# Shaping a minibinder against a SigE family sigma factor

A tyrosine, the second of an adjacent pair, stands out on this target: both helices of the starting 64-residue minibinder reach it. Nearby lie hydrophobic side chains and an arginine-rich stretch. The target is a SigE family RNA polymerase sigma factor from Actinomycetes. All structures and binding outcomes here are computed predictions, not laboratory measurements.

Target sequence: MSHRDDDFVAYVDARGATLLRIARLLTAGDRHAAEDLVQTTLEKAYVAWPRIKRHDTQDAYVRSIMTRSAIDRTRRRQRRGEVLTDTVPESAHAPDGPEERDAVWSVLAALSARQRAVLVLRYYEDLSEAQIADALGCSPGTVKAHASRGVALMRELLADPSDLDATGPNR

Starting binder: SLKELQKKKRRKNNKQMEKYSKRRKKIIDEGGEEAPEELRKLRNEFLDITDKIAQEFHEEVFAL

The predicted pose of the binder on its target:
């Protein structure tokens, strides 16, 4: 197995900015969470790097790791009583989240982690339902259901922006 | 339509990736002492532009 880090370092140098862009969407624009997600993703990808047989599959594999890691981070935070969403603690909630005028981040934050992942991969990364199902380890029917529910919620929130405010701690 | 908007977004992102890749290669090939700072600045500019593309796409597809 390669003890050389040169191939992996070259991948990170070439793709790091793109991974951060995807991570910003997966974390609903939370800059610190996105940076943590990229770091976690790259650590896992490094461990798996010897098993990636073809260079043309590296992006799909890393994207799958990132997407599953994003969902797992949300579930772990919820189980530990941490609030990942728009709860307003005094010092910890100054994320780069939406200023009510950047609707993409507000709406992404209102979705479940799975709904967000499906919509990000489908609409922003242009993956097919089959590719998303492979990345998430679920059926294409499950992907379609998450996409349908996510789009319906996004349409509802855009039709009545006060629903986004209603999920805040003061509501 | 959604497909037209996705194609437009993809075209904009691909154009920015192409610009990023060309400038990144030039900075690396020249190899000056300022290359690390130039690469960091280039990455940040790329992220800023692609954030705007994502916001525009969101507004066109999901907002009125």
């Amino acid at each position: 197995m390669s003890h050389r880090d040169d191939d992996f370092v070259a991948y990170v140098d070439a793709r790091g900015a793109t991974l951060l862009r995807i991570a910003r969407l997966l974390t609903a624009g939370d800059r610190h969470a996105a940076e943590d997600l990229v770091q976690t993703t790259l650590e896992k990808a490094y461990v798996a790097w010897p098993r990636i047989k073809r260079h043309d599959t590296q992006d799909a594999y890393v994207r799958s790791i990132m997407t599953r890691s994003a969902i797992d981070r949300t579930r772990r935070r919820q189980r530990r009583g941490e609030v990942l969403t728009d709860t307003v603690p005094e010092s910890a909630h100054a994320p780069d989240g939406p200023e009510e005028r950047d609707a993409v981040w507000s709406v992404l934050a209102a979705l479940s982690a799975r709904q967000r992942a499906v919509l990000v991969l489908r609409y922003y990364e242009d993956l097919s339902e089959a590719q998303i199902a492979d990345a998430l380890g679920c059926s294409p029917g499950t992907v379609k259901a998450h996409a349908s529910r996510g789009v319906a919620l996004m349409r509802e929130l855009l039709a009545d922006p006060s629903d986004l405010d209603a999920t805040g701690p003061n509501r | 339509s959604l497909k037209e908007l996705q194609k437009k977004k993809r075209r904009k992102n691909n154009k920015q990736m192409e610009k990023y890749s060309k400038r990144r290669k030039k900075i690396i090939d020249e190899g000056g002492e300022e290359a690390p700072e130039e690469l960091r600045k280039l990455r940040n500019e790329f992220l800023d532009i692609t954030d705007k593309i994502a916001q525009e796409f969101h507004e066109e597809v999901f907002a009125l």

Each mutant makes one substitution in the template, the best binder so far, and is compared with it. A substitution is carried forward only where stated.

## 1. Phe62Leu

Phe62, in the binder's second helix, rests against target Tyr123 and Met154. Can leucine do the same job?

Prediction: The mutant ranks worse than the template. It has no reliable bound pose, so any need for the aromatic ring is only an inference.

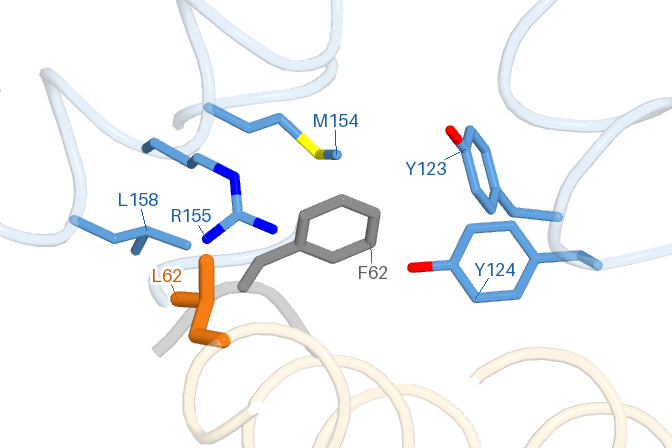
Phe62Leu, with the old side chain gray, the new one orange, and target residues including Tyr123 and Met154 blue. Dashes in these pictures mark polar contacts in a single prediction; only those that persist from model to model count as bonds in the text.

## 2. Lys9Gln

Lys9, in the binder's first helix, touches target Tyr124, hydrogen-bonds to its backbone and forms a salt bridge with target Asp126. What follows if it becomes a neutral glutamine?

Prediction: The modelled interface improves greatly, and this mutant becomes the template. Gln9 keeps only the backbone hydrogen bond. Binder Val61 gains contact with target Tyr123, while binder Arg24 leaves target Asp13. The salt bridge seems dispensable, though these changes hardly explain so large a gain.

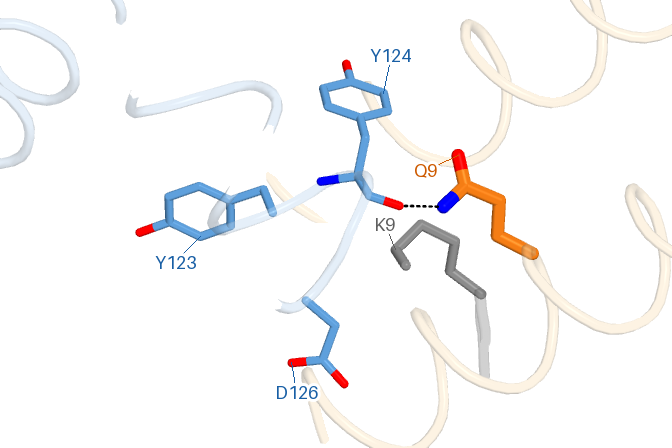
Lys9Gln beside target Tyr123, Tyr124 and Asp126.

## 3. Asn44Asp

Binder Asn44, in the second helix, grazes target Arg31. What does a negative charge do here?

Prediction: The mutant ranks about level with the template. Asp44 forms a salt bridge with that arginine, but the cost of shedding water may offset the attraction.

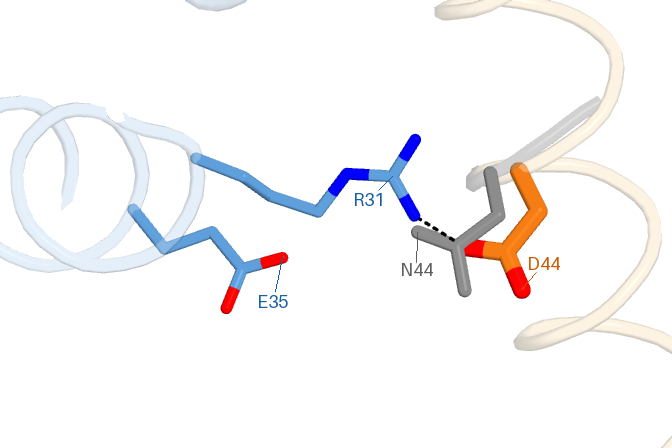
Asn44Asp with target Arg31 and Glu35.

## 4. Ala54Leu

Ala54, in the binder's second helix, lightly brushes target Leu25 and Tyr124. How does a larger hydrophobic side chain fare?

Prediction: It scores far below the template. Leu54 contacts target Leu25, Val104, Trp105 and Tyr124, and binder Phe62 reaches target Leu158. However, binder Gln9 loses its backbone hydrogen bond, and binder Thr50 and Gln55 part from target Arg21 and Val104, respectively. The bulk probably shifts how the helices sit.

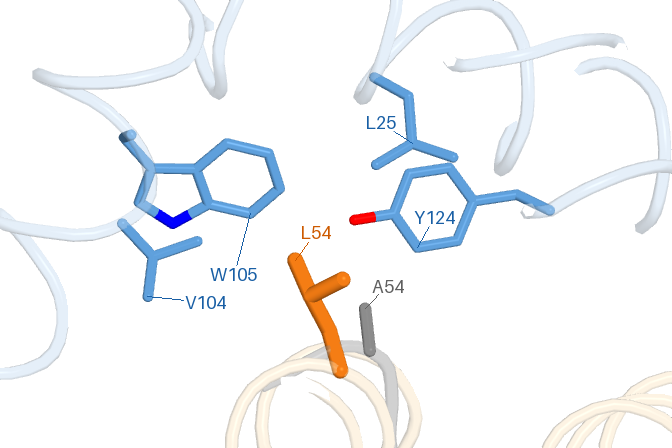
Ala54Leu among target Leu25, Val104, Trp105 and Tyr124.

## 5. Asn44Glu

Binder Asn44 still makes only glancing contact with target Arg31. Does the longer acid, glutamate, change matters?

Prediction: The ranking is essentially unchanged. Glu44 also just skims the arginine, suggesting that this position contributes little whether neutral or acidic.

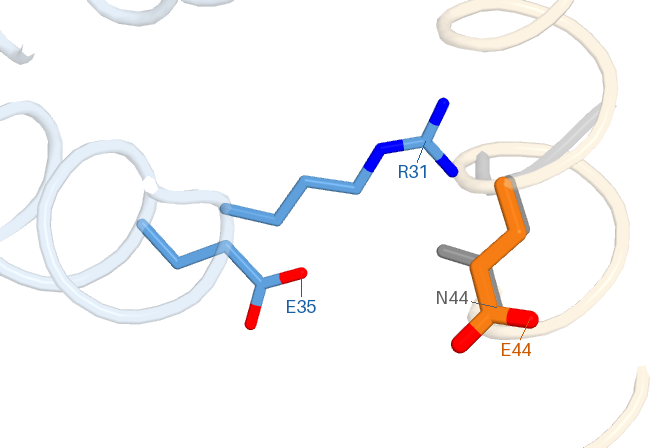
Asn44Glu near target Arg31 and Glu35.

## 6. Lys3Arg

Lys3, early in the binder's first helix, has no consistent partner on the target. What does arginine bring?

Prediction: The two designs score about the same. The arginine keeps the positive charge and likewise finds no lasting contact.

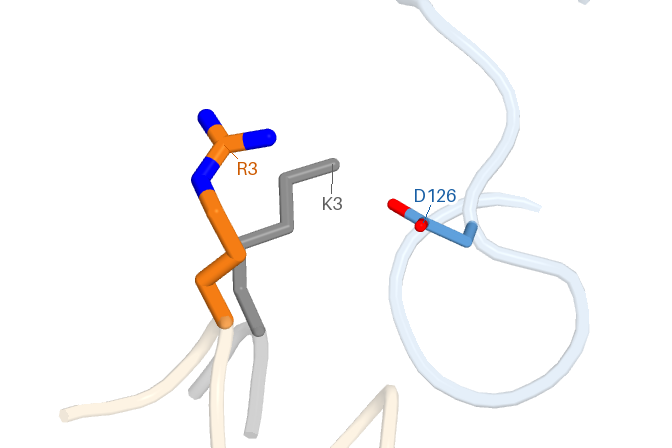
Lys3Arg shown with target Asp126.

## 7. Asp51Leu

Asp51, in the binder's second helix, forms salt bridges with target Arg24 and Arg31 and lies against target Trp105. How does a nonpolar residue of similar shape compare?

Prediction: The mutant underperforms severely in silico, and its position on the target is uncertain. Leucine cannot pair with the arginines, which plausibly removes an anchor.

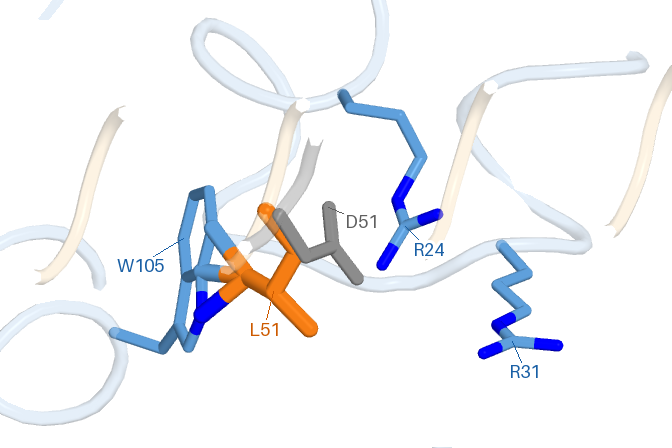
Asp51Leu with target Arg24, Arg31 and Trp105.

## 8. Asp48Glu

One helical turn earlier, binder Asp48 forms its own salt bridge with target Arg31. What if the charge stays but the side chain lengthens?

Prediction: The mutant is inferior by the score. Glu48 scarcely meets the arginine, so the extra methylene seems to carry the carboxylate out of position.

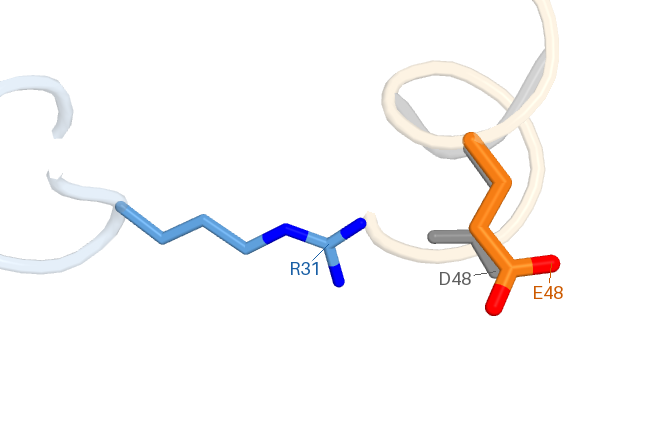
Asp48Glu beside target Arg31.

## 9. Thr50Tyr

Thr50, in the binder's second helix, leans on target Arg21. What is the effect of an aromatic ring there?

Prediction: The modelled interface deteriorates. Tyr50 still touches that arginine and binder Arg24 regains target Asp13, but binder Leu47 loses contact with target Arg31. The ring may tilt the binder without earning a new partner itself.

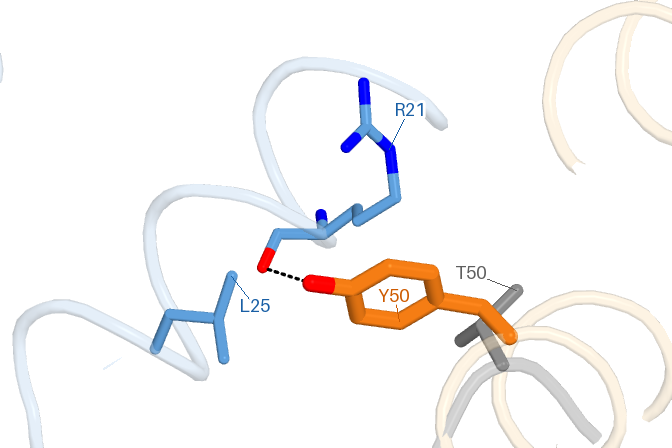
Thr50Tyr with target Arg21 and Leu25.

## 10. Leu64Tyr

Leu64, in the binder's terminal loop, makes faint contact with target Arg155. Does tyrosine behave differently?

Prediction: The result is roughly a tie. Tyr64 settles on no target residue, which suggests this tip lies outside the working interface.

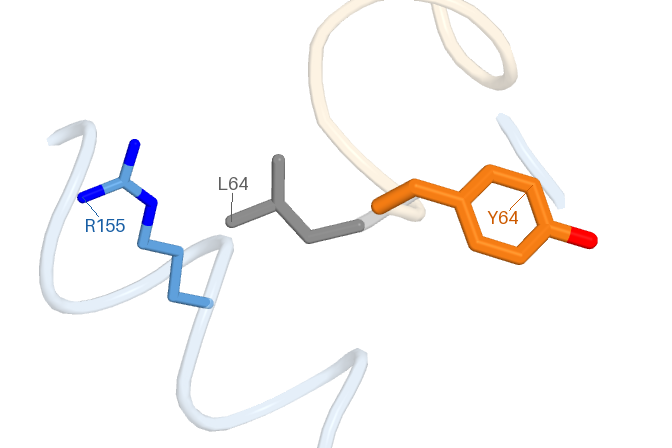
Leu64Tyr shown with target Arg155.

## 11. Glu59Arg

Glu59, in the binder's second helix, sits close to another negative charge, target Glu100. What does reversing the binder's charge do?

Prediction: The mutant scores below the template. Arg59 only grazes target Asp102 and forms no salt bridge. The contacts do not explain the decline.

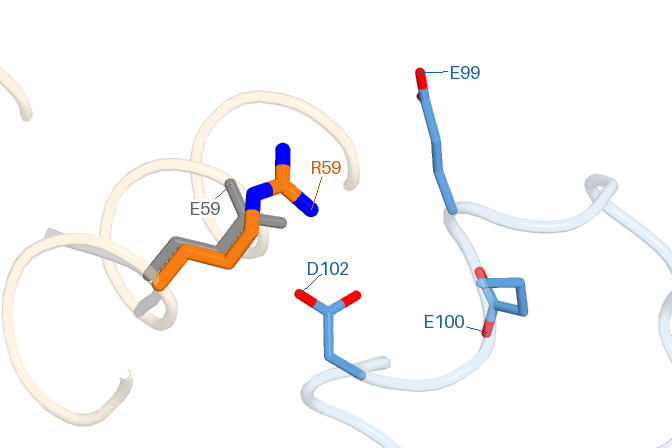
Glu59Arg near target Glu99, Glu100 and Asp102.

## 12. Asp48Tyr

Binder Asp48 pairs with target Arg31 by charge. Aromatic rings can also engage arginine, so how does tyrosine perform?

Prediction: It ranks worse. Tyr48 holds no stable contact, and binder Asp51 also loses its bridge to that arginine. Together with Asp48Glu, this points to a preference for a short acid.

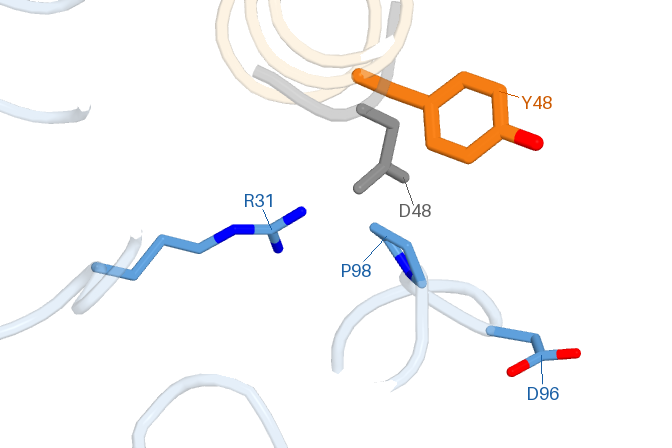
Asp48Tyr with target Arg31, Asp96 and Pro98.

## 13. Asn13Gln

Asn13, in the binder's first helix, lies against target Arg21. What happens when its amide reaches one carbon farther?

Prediction: The mutant underperforms in silico. Gln13 keeps the arginine contact, but binder Gln9 loses its hydrogen bond to the backbone of target Tyr124. The longer side chain may disturb its neighbour one turn away.

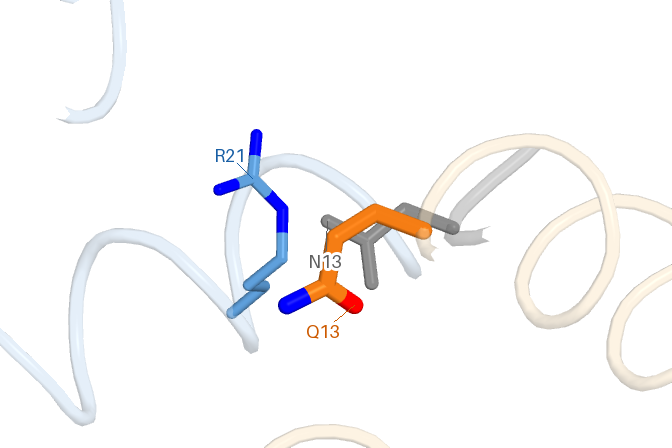
Asn13Gln beside target Arg21.

## 14. Asp51Glu

Binder Asp51 bridges target Arg24 and Arg31 while touching target Trp105. Is glutamate interchangeable with it?

Prediction: The mutant is far inferior by the score. Both salt bridges survive, but the tryptophan contact disappears. Given the leucine result, this position appears to need a close fit as well as a charge.

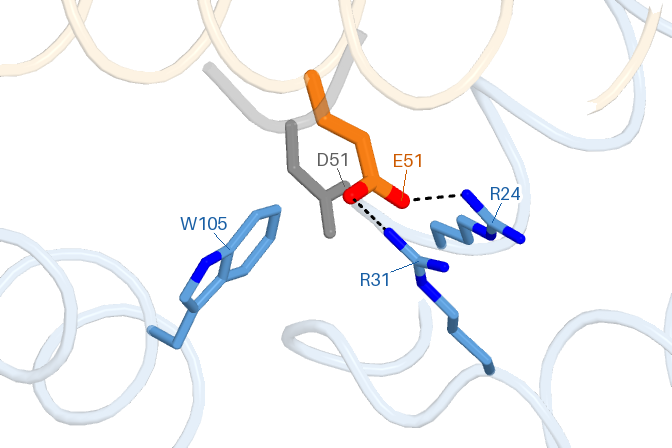
Asp51Glu among target Arg24, Arg31 and Trp105.

## 15. Phe62Ile

The ring of binder Phe62 spans target Tyr123 and Met154. How does a beta-branched isoleucine sit in its place?

Prediction: The modelled interface deteriorates sharply. Ile62 touches target Met154 and Leu158, and binder Gln9 gains packing with target Tyr124, but both Ile62 and binder Val61 are out of contact with target Tyr123. Two aliphatic substitutions now suggest that the broad, flat ring matters.

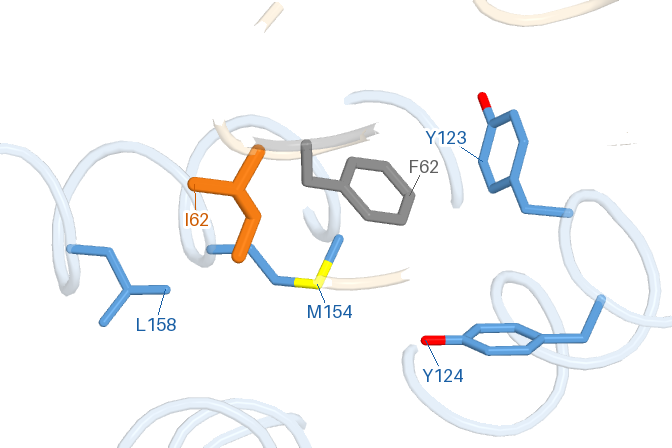
Phe62Ile with target Tyr123, Tyr124, Met154 and Leu158.

## 16. Gln55His

Gln55, in the binder's second helix, rests on target Val104. What does histidine make of this spot?

Prediction: The ranking hardly moves. His55 keeps the valine contact, touches target Glu100 and hydrogen-bonds to its backbone. Additional contacts need not mean stronger predicted binding.

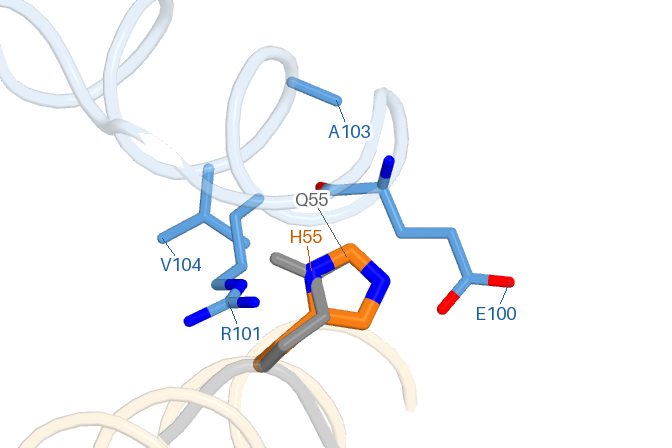
Gln55His near target Glu100 and Val104.

## 17. His58Phe

His58, in the binder's second helix, also contacts target Val104. What if its polar ring becomes a nonpolar one?

Prediction: The mutant outperforms the template in silico and replaces it, retaining Lys9Gln. Phe58 nestles against target Tyr124 and Met154. That tyrosine also gains packing from binder Gln9 and Ala54 and a hydrogen bond from binder Asn13, although binder Gln6 loses its bond to the backbone of target Arg122. Phenylalanine probably suits these hydrophobic surroundings better.

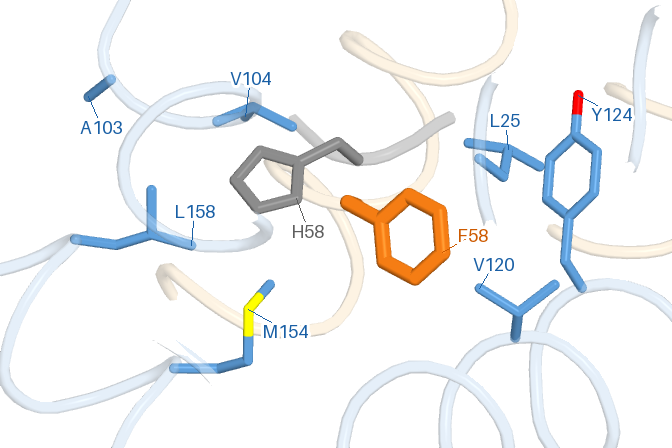
His58Phe among target residues including Val104, Tyr124 and Met154.

## 18. Ala54Leu

With Phe58 in the binder, its Ala54 now sits against target Tyr124. How does leucine fare in this new setting?

Prediction: It ranks far worse. Leu54 contacts target Arg21, Leu25 and Tyr124, but binder Gln9 and Asn13 both lose their hydrogen bonds to that tyrosine. In both templates, the bulk seems to wedge the first helix away.

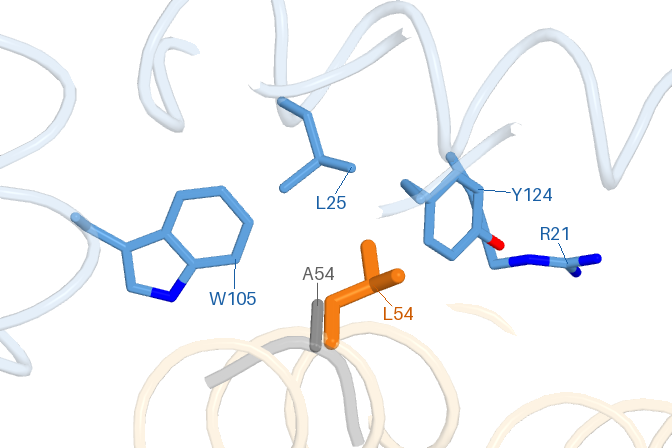
Ala54Leu with target Arg21, Leu25, Trp105 and Tyr124.

## What this target wants

The best design is Lys9Gln+His58Phe, which ranks far better than the start and has a confidently predicted interface.

Final binder: SLKELQKKQRRKNNKQMEKYSKRRKKIIDEGGEEAPEELRKLRNEFLDITDKIAQEFFEEVFAL

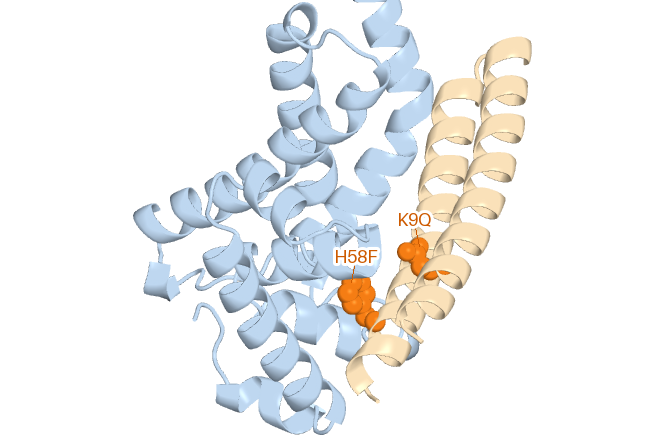
The final complex, with the target pale blue, the binder pale orange and the Lys9Gln+His58Phe side chains as orange spheres.

The predictions favor a binder that surrounds target Tyr123 and Tyr124. Binder Phe57, Phe58 and Phe62 supply aromatic rings, the latter two also reaching target Met154, while position 54 stays small. From the first helix, the amides of binder Gln9 and Asn13 hydrogen-bond to target Tyr124.

At the basic patch, the predictions favor short acids: binder Asp48 facing target Arg31, and binder Asp51 against target Arg24 and Trp105. Binder positions 3, 44, 55 and 64 tolerate the substitutions tried, without benefit.

On the binder, the predictions argue against bulk at 50 or 54, aliphatic replacements at 62, arginine at 59, removing the acid at 48 or 51, and even one extra methylene at 13, 48 or 51.